# Reshaping a nanobody against a Bacteroides PF05708 protein

The surface this nanobody covered was mostly helical, a mix of hydrophobic and charged side chains bordered by loops and a short stretch of strand. It belonged to a Bacteroides protein of the PF05708 family, also called the Orthopoxvirus protein family.

Target sequence: MDRGFLIKYGYFLFIIGCLFSCHELPCDCSVSEELLHEGDIVFRRGTGMASRMVLGLDRKGRYSHVGIVVRHRDRWKVVHAVPGEPDETGDEDFVKMEELGDFFAPDKAVSGALMRFRADSILACKAALKAIEIYNRHTPFDHSYNLKDTSKMYCTELIWFVYRWTGMGGMKQPDVELNIPGLSGTYLFPSDVAALDGLVLITNY

Starting nanobody: QVQLQESGGGLVQAGGSLRLSCAASGSLGDLSVMTWYRQAPGKQREWVATMVGNAPTDYASSVEGRFTLSRDNAKNTVYLQMNSLKPEDTAVYYCNLLRRDADYWGQGTQVTVSS

Predicted structure:
């Protein structure tokens, strides 16, 4: 065998290995920007401790976290309320804004979805702008999960609040009663958001 | 580019009223967010009130029932009516316009409430 054949053969095997790795791994989680609209709701299934707790409590849920797609300074971003992901070590858990690639990073998401209300696109744009305002005022994450206190927010509460605030119809307050010592109360889970009337699936990840 | 000019600040006795104005150099539009913030000396900036188009106005709990946010689209101006003023309301008040392309800030106007 000449040197050219061994080089081509080695390069060929490398290409085949890359193709098999892509087919066997969870997702190409890249999101085509052509699919995005302002106010879209993104869902992810995480692997961390908070994700496992949410999935344990939301027994039929496929997703552990949600965010809202915004257009900010000519870039697509996700605004979301997430615990344990501060921008700097030692920072409080504020509502954050980040790239879709960071929201769906492989260490944050094993699967996801993009969903959209069929409602007026103007209401969705207003919801997205409200989400940016909530980010701009440094709204803390609501570790007590209190739906009545809008001075702090958790992930699903953010989505429900910005859309309800626009006056969008069909935004009844979903509530899941938990009767577990230390966790008793009314909660809004990612599966409750995914089941909202008028919300349609655009794509899975 | 949009420029914002605040006015209407001043000195007032506790229990009094002031009306702040924020005049924009261009159309406010339905897809923009108008927000008032305030900053007291030595404190962090505090959110006061927000409006988006004709959606319901959102107020901080410390001012709800006393402050009223309104807009005049013909004048491209937003107003903050402040009633029943307290010494704790003493601050520089800033107007912010958030749009899809950028956010814009005014220079601020001083409000001082004497006891």
């Amino acid at each position: 065998m000449d040197r050219g054949f061994l080089i081509k053969y080695g390069y060929f095997l490398f290409i085949i290995g890359c193709l098999f790795s892509c087919h066997e791994l969870p997702c190409d989680c890249s999101v085509s920007e052509e699919l995005l609209h302002e106010g879209d709701i993104v869902f992810r299934r995480g692997t961390g401790m908070a994700s496992r707790m949410v999935l344990g409590l939301d027994r039929k849920g496929r997703y552990s976290h949600v965010g809202i797609v915004v257009r900010h300074r000519d870039r697509w971003k996700v605004v979301h309320a997430v615990p344990g992901e501060p921008d700097e070590t030692g920072d409080e858990d504020f509502v954050k804004m980040e790239e879709l690639g960071d929201f769906f990073a492989p260490d944050k998401a094993v699967s996801g979805a993009l969903m959209r209300f069929r409602a007026d696109s103007i209401l969705a744009c207003k919801a997205a702008l409200k989400a940016i305002e909530i980010y701009n005022r440094h709204t803390p994450f609501d570790h007590s999960y209190n739906l009545k206190d809008t001075s702090k927010m958790y992930c699903t509460e953010l989505i429900w609040f910005v859309y309800r605030w626009t006056g969008m119809g069909g935004m009844k307050q979903p509530d899941v009663e938990l009767n577990i010592p230390g966790l008793s109360g009314t909660y809004l889970f990612p599966s409750d958001v995914a089941a909202l009337d008028g919300l349609v699936l655009i794509t899975n990840y | 580019q949009v420029q914002l000019q605040e006015s209407g600040g001043g000195l007032v006795q506790a229990g009094g009223s002031l009306r702040l104005s924020c005049a924009a150099s261009g159309s406010l539009g339905d897809l923009s967010v108008m927000t008032w913030y305030r900053q007291a000396p030595g404190k962090q900036r505090e959110w006061v009130a927000t409006m988006v188009g004709n959606a319901p106005t959102d107020y901080a709990s410390s001012v709800e029932g006393r402050f009223t946010l309104s807009r005049d689209n013909a004048k491209n101006t937003v107003y903050l009516q402040m009633n029943s003023l307290k010494p704790e309301d003493t601050a520089v008040y800033y107007c912010n316009l958030l749009r899809r392309d950028a956010d814009y800030w005014g220079q601020g106007t001083q409000v001082t409430v004497s006891s």

All structures and binding effects here were inferred by computation, not observed in experiments. Residues are numbered sequentially along each chain, without an antibody numbering scheme.

Initially, the nanobody's CDR1 lay against the target's Lys126, Leu129 and Glu133, while CDR2 reached Trp165 and CDR3 stretched toward Glu38 and Arg73. Each step was compared with the working design, the best sequence up to that point.

## Step 1: Pro56Val/Arg99Trp/Arg100Ala

Pro56Val/Arg99Trp/Arg100Ala was predicted to be highly unfavorable for binding. In CDR2, Pro56 had made a backbone hydrogen bond to the target's Trp165. In CDR3, Arg99 had grazed target Leu129, while Arg100 rested on it and formed a salt bridge with Glu38. The variant could not be placed reliably, leaving its contacts unknown, and was dropped.

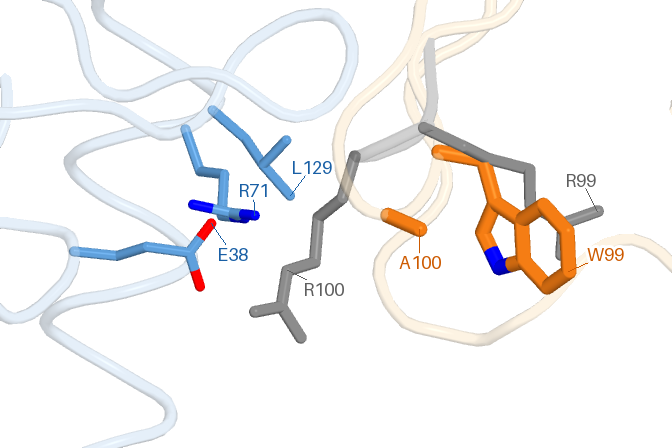
Arg100Ala and Arg99Trp near target Glu38, Arg71 and Leu129, with old side chains gray, new ones orange and target residues blue. Dashes in these pictures mark polar contacts in a single prediction; only those that persist from model to model count as bonds in the text.

## Step 2: Asn54Asp/Asp58Asn/Asp101Gly

Owing to Asn54Asp/Asp58Asn/Asp101Gly, the modelled complex weakened sharply. Asn54 had hydrogen-bonded to the target's Lys126, Asp58 had paired with Lys130 and Arg137, and Asp101 had only brushed Arg73. Neutralizing nanobody position 58 plausibly cost two salt bridges, though no trustworthy structure emerged to check. The start was retained.

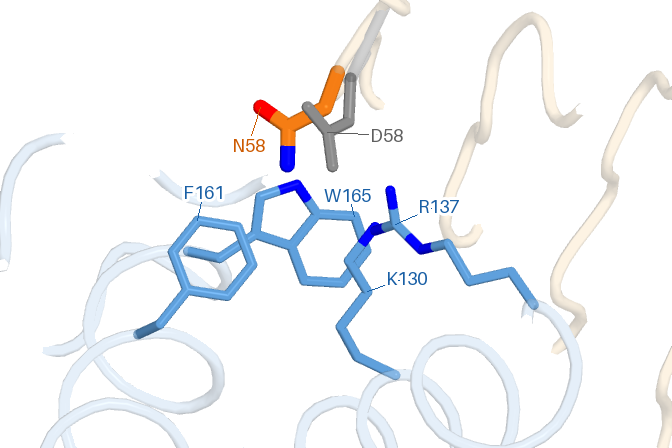
Asp58Asn overlaid on the earlier pose, near target Lys130 and Arg137.

## Step 3: Arg100Thr/Asp101Arg/Asp103Ala

With Arg100Thr/Asp101Arg/Asp103Ala, predicted binding came out far weaker, and the changes were discarded. They removed the CDR3 charges that had paired with the target's Glu38 (Arg100) and Arg73 (Asp103). The new Arg101 might also have repelled Arg73, but the variant's placement was uncertain.

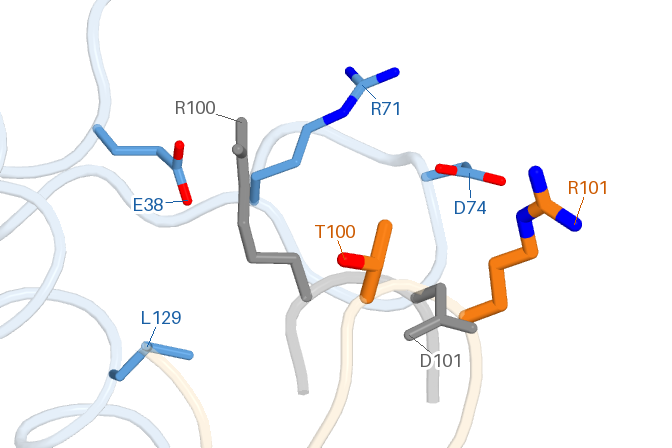
Arg100Thr and Asp101Arg overlaid on the earlier pose, near target Glu38, Arg71 and Asp74.

## Step 4: Ser32Val/Thr50Lys/Asp103Gln

Under Ser32Val/Thr50Lys/Asp103Gln, computed affinity fell steeply, with no dependable binding geometry. CDR1's Ser32 had only skimmed target Leu129, but CDR2's Thr50 had nestled against Glu133 and hydrogen-bonded to it. Lysine may have been too long there despite its complementary charge, and Gln103 could not preserve the salt bridge to target Arg73. Nothing was kept.

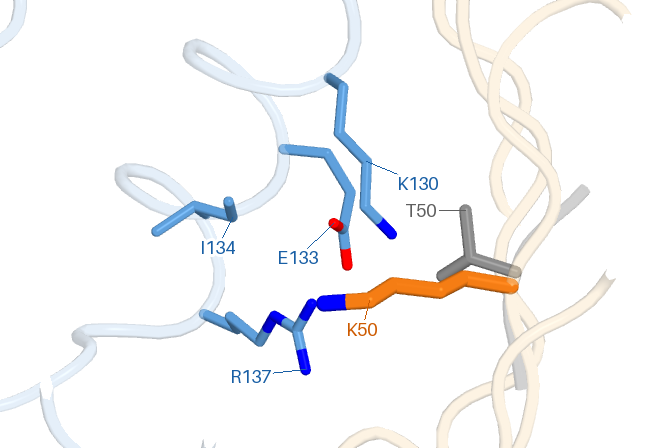
Thr50Lys overlaid on the earlier pose, near target Lys130, Glu133 and Arg137.

## Step 5: Ser32Gly/Asp58Ser/Leu98Ile

Introducing Ser32Gly/Asp58Ser/Leu98Ile brought a large decline in predicted binding. Besides trimming the peripheral Ser32, it again removed the acid facing target Lys130 and Arg137. CDR3's Leu98 had sat against target Leu129, Ile132 and Glu133, where isoleucine's earlier branch might fit poorly. No clear complex emerged, and the start stood.

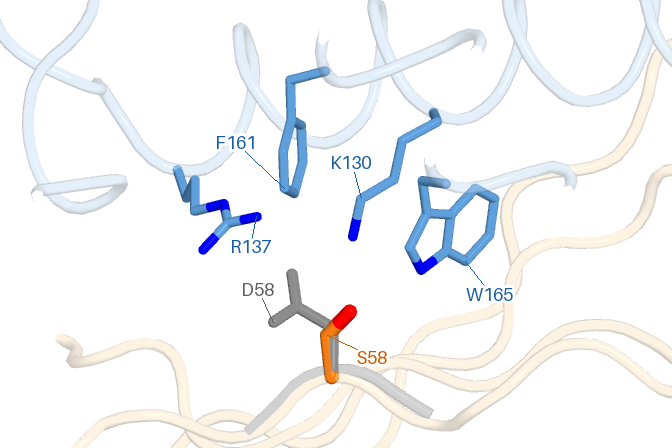
Asp58Ser overlaid on the earlier pose, near target Lys130 and Arg137.

## Step 6: Asp58Glu/Arg100Val/Asp103Ala

The Asp58Glu/Arg100Val/Asp103Ala variant's affinity was estimated to be far below the working design's. Position 58 stayed acidic, but CDR3 again gave up the charges facing target Glu38 and Arg73. Without a reliable structure, the three effects could not be separated, and all were set aside.

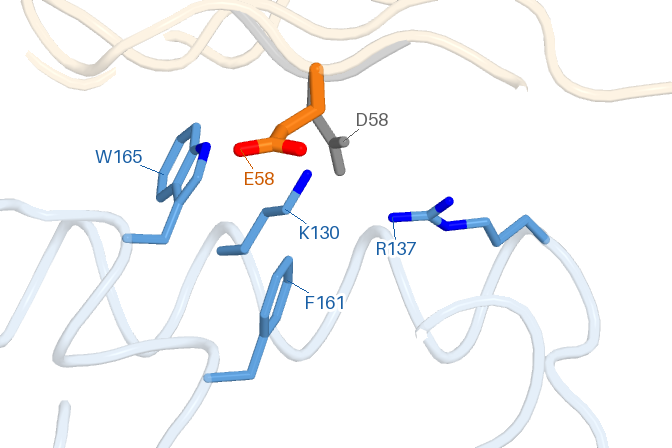
Asp58Glu overlaid on the earlier pose, near target Lys130 and Arg137.

## Step 7: Val52Thr/Leu98Asn/Asp101Phe

For Val52Thr/Leu98Asn/Asp101Phe, the prediction was strongly unfavorable and the binding mode unresolved. CDR2's Val52 had touched the target's Lys126 and Trp165. Asn98 put a polar amide where leucine had covered target Leu129 and Ile132, a likely mismatch, while Phe101 added bulk near Arg73. The variant was dropped.

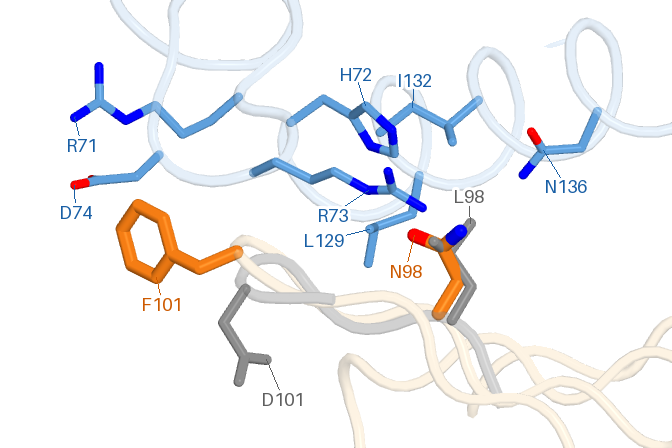
Leu98Asn and Asp101Phe near target Arg73, Leu129 and Ile132.

## Step 8: Thr35Asn/Arg100Gly/Asp101Asn

Owing to Thr35Asn/Arg100Gly/Asp101Asn, the computed complex became much weaker and lost any settled orientation. Thr35 and Asp101 had made only glancing contact with target Glu133 and Arg73, respectively. Gly100 left no side chain to cover target Leu129 and may have loosened CDR3. The start remained the working design.

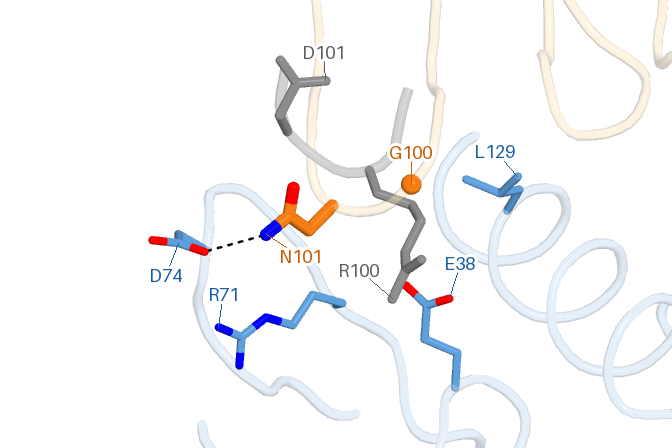
Arg100Gly and Asp101Asn near target Glu38, Arg71 and Leu129.

## Step 9: Asp58Glu/Asp101Gly/Asp103Glu

With Asp58Glu/Asp101Gly/Asp103Glu, modelled binding came out stronger, and this became the working design. Glu58 kept both salt bridges to target Lys130 and Arg137, although it lay near the like-charged Glu133. Gly101 formed backbone-to-backbone hydrogen bonds with target Arg73 and Asp74. Glu103 retained the Arg73 salt bridge and added hydrogen bonds to His72 and Asn136, probably through its longer reach.

Elsewhere, nanobody Tyr37 gained contact with target Asn136, and Arg100 with Cys125, while the Val52–Lys126 contact and Pro56's hydrogen bond disappeared. Glu58 and Gly101 had each appeared in a much poorer variant, so the combination evidently mattered.

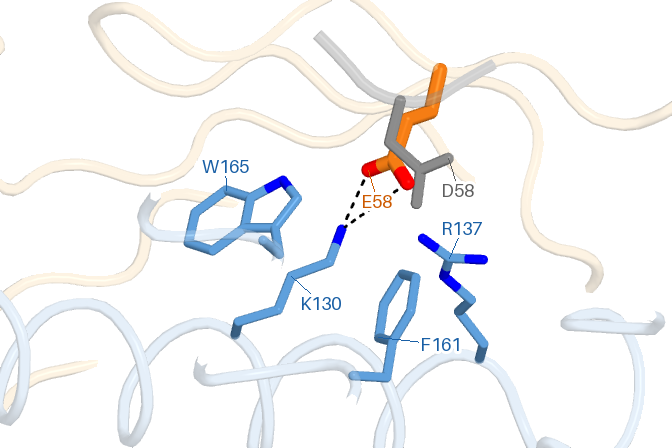
Asp58Glu near target Lys130, Arg137, Phe161 and Trp165.

## Step 10: Thr35Tyr/Val52Met/Glu103Asp

Under Thr35Tyr/Val52Met/Glu103Asp, predicted affinity dropped sharply, and the changes were discarded. Larger side chains replaced Thr35 beside target Glu133 and Val52 against Trp165, possibly crowding the interface. The shorter Asp103 may have fallen short of target His72 and Asn136, though the complex was too uncertain to tell.

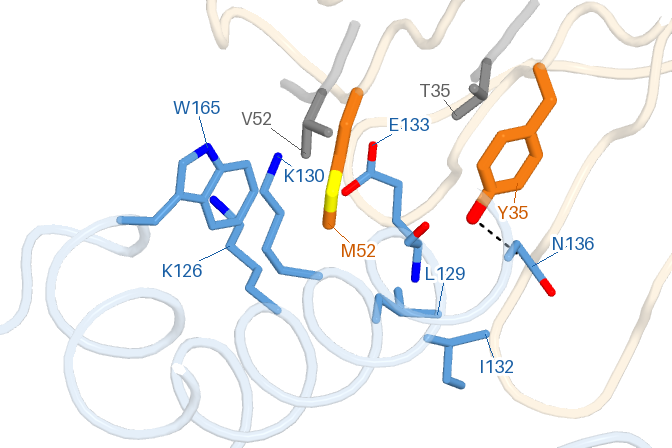
Val52Met and Thr35Tyr near target Lys126, Glu133 and Trp165.

## Step 11: Leu31Asn/Asn54Leu/Leu98Arg

Introducing Leu31Asn/Asn54Leu/Leu98Arg caused a steep decline in computed binding, with no credible placement. Asn54 no longer had a steady partner, but Leu31 had leaned on target Lys126, and Leu98 on Ile132 and Glu133. Polar replacements probably suited these close-packed spots poorly. The working design was unchanged.

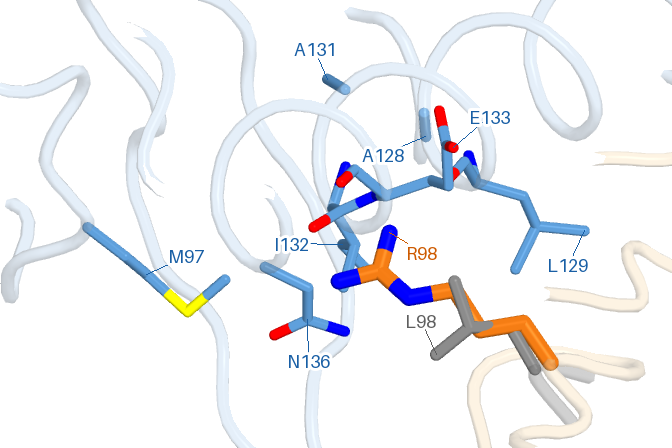
Leu98Arg overlaid on the earlier pose, near target Leu129, Ile132 and Glu133.

## Step 12: Ser32Asp/Arg99Lys/Arg100Pro

The Ser32Asp/Arg99Lys/Arg100Pro variant's affinity was estimated to be higher than the working design's, and all three changes were carried forward. Position 32 had no steady contact before or after, and Lys99 grazed target Leu129 as arginine had. Pro100 gave up the salt bridge to target Glu38 but lay against both Cys125 and Leu129.

That bridge was therefore dispensable here. Proline may have supplied nonpolar contact while stiffening CDR3, which alanine, threonine, valine and glycine could not do as well, although none was tested alone.

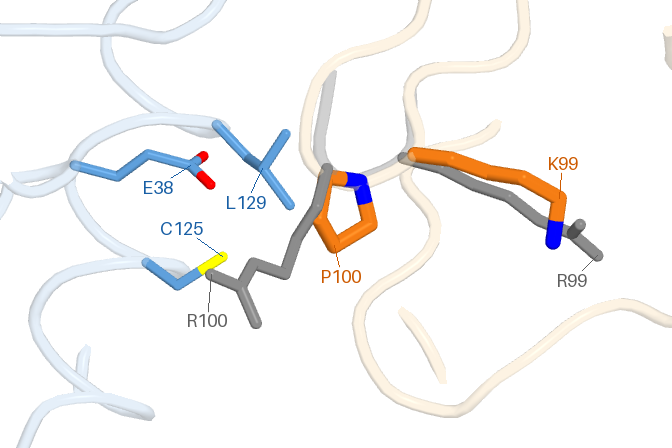
Arg100Pro and Arg99Lys near target Glu38, Cys125 and Leu129.

## Step 13: Val52Ser

Val52Ser was predicted to be favorable and joined the working design. Like valine, serine touched the target's Trp165. Nanobody Leu31 gained contact with target Ile122, Ala55 with Trp165, and Leu98 with Leu129, while Gly101 lost its backbone hydrogen bonds. This change came alone, so the gain belonged to it. The smaller side chain perhaps let the nanobody settle closer to the helical face.

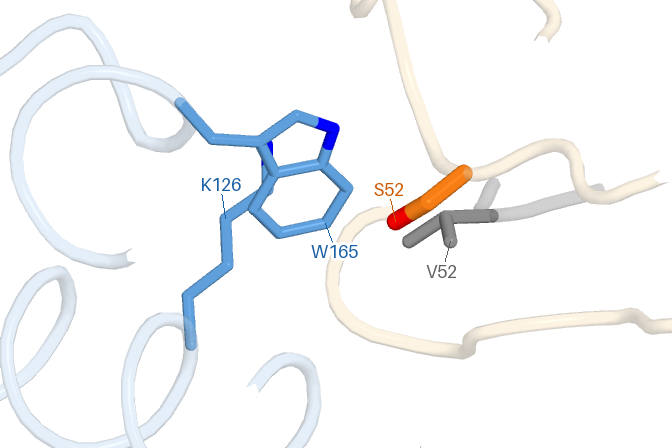
Val52Ser near target Lys126 and Trp165.

## Step 14: Leu31Trp/Thr35Ala/Asn96Ser

Owing to Leu31Trp/Thr35Ala/Asn96Ser, the modelled complex weakened, and the variant was not kept. Trp31 still touched target Lys126 but traded Ile122 for Cys125, which nanobody Pro100 stopped contacting. The large ring may have displaced the proline. Ala35 skimmed target Glu133 as threonine had, and Ser96 lost a faint contact with Asn136.

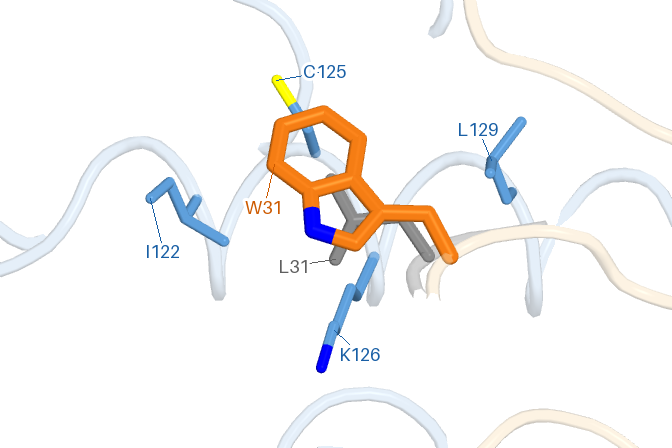
Leu31Trp near target Ile122, Cys125, Lys126 and Leu129.

## Step 15: Thr50His/Glu58Asp/Glu103Thr

With Thr50His/Glu58Asp/Glu103Thr, predicted binding came out far weaker, without a dependable structure. Histidine put a ring where Thr50 had hydrogen-bonded to target Glu133. Asp58 shortened the acid facing Lys130 and Arg137, and Thr103 removed the one paired with Arg73. The working design stood.

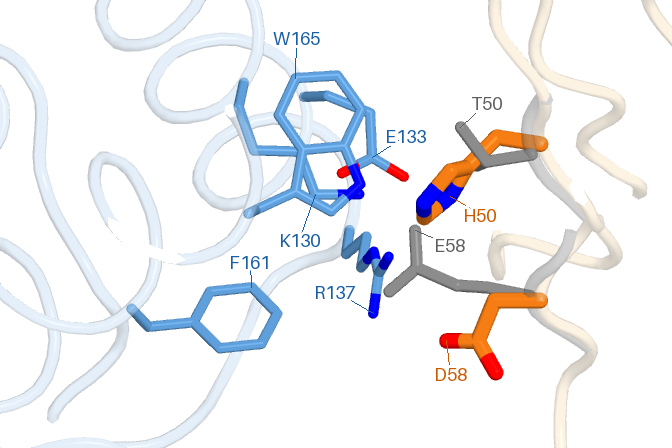
Glu58Asp and Thr50His overlaid on the earlier pose, near target Lys130, Glu133 and Arg137.

## Step 16: Gly29Ser/Ala55Ile/Glu103Asp

Under Gly29Ser/Ala55Ile/Glu103Asp, computed affinity went down markedly, and nothing was kept. CDR1's Gly29 had no steady partner, whereas Ala55 had rested on target Trp165, perhaps leaving little room for isoleucine. Asp103 again shortened the reach toward target His72 and Asn136. The unresolved complex left the cause open.

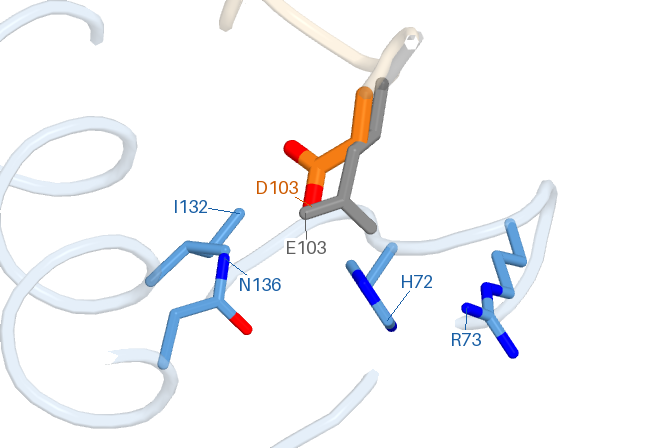
Glu103Asp overlaid on the earlier pose, near target His72, Arg73 and Asn136.

## Step 17: Leu31Lys/Leu98Phe/Gly101Ala

Introducing Leu31Lys/Leu98Phe/Gly101Ala produced a large decline in predicted binding and no reliable placement, so it was dropped. Lys31 brought positive charge where leucine had met target Ile122 and Lys126. Phe98 may have been too bulky against Leu129 and Ile132, while Gly101 had only brushed target Glu38 and Arg71.

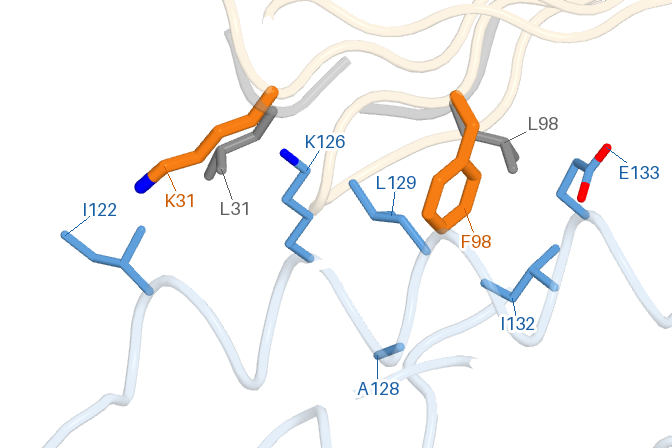
Leu31Lys and Leu98Phe overlaid on the earlier pose, near target Ile122, Lys126, Leu129 and Ile132.

## What the target wants from a binder

The best design came from step 13 and carried Ser32Asp/Val52Ser/Asp58Glu/Arg99Lys/Arg100Pro/Asp101Gly/Asp103Glu. Its predicted binding was far better than the start's, with a confidently modelled interface.

Final nanobody: QVQLQESGGGLVQAGGSLRLSCAASGSLGDLDVMTWYRQAPGKQREWVATMSGNAPTEYASSVEGRFTLSRDNAKNTVYLQMNSLKPEDTAVYYCNLLKPGAEYWGQGTQVTVSS

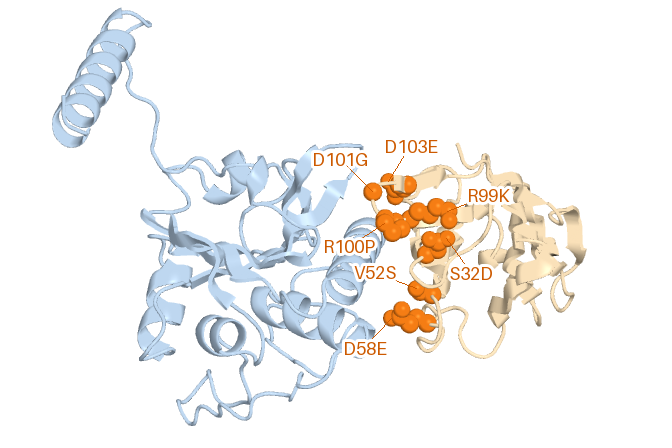
The final complex, with the target pale blue, the nanobody pale orange and side chains that differ from the start as orange spheres.

The predictions favored moderately sized nonpolar side chains along the helical face: nanobody Leu31 on target Ile122 and Lys126, Leu98 on Leu129 and Ile132, and Pro100 on Cys125 and Leu129. Against target Trp165, they favored small residues, Ser52 and Ala55.

Around those contacts, they favored two nanobody acids: Glu58 for target Lys130 and Arg137, and Glu103 for Arg73, His72 and Asn136. Target Glu133 took hydrogen bonds from Thr50 and framework Trp47, while framework Tyr37 and Arg45 met Asn136.

The predictions argued against neutralizing either acid, shortening Glu103, replacing either leucine, or adding bulk at nanobody positions 50, 52 and 55. Those warnings came from combined changes, and only Val52Ser was tested on its own.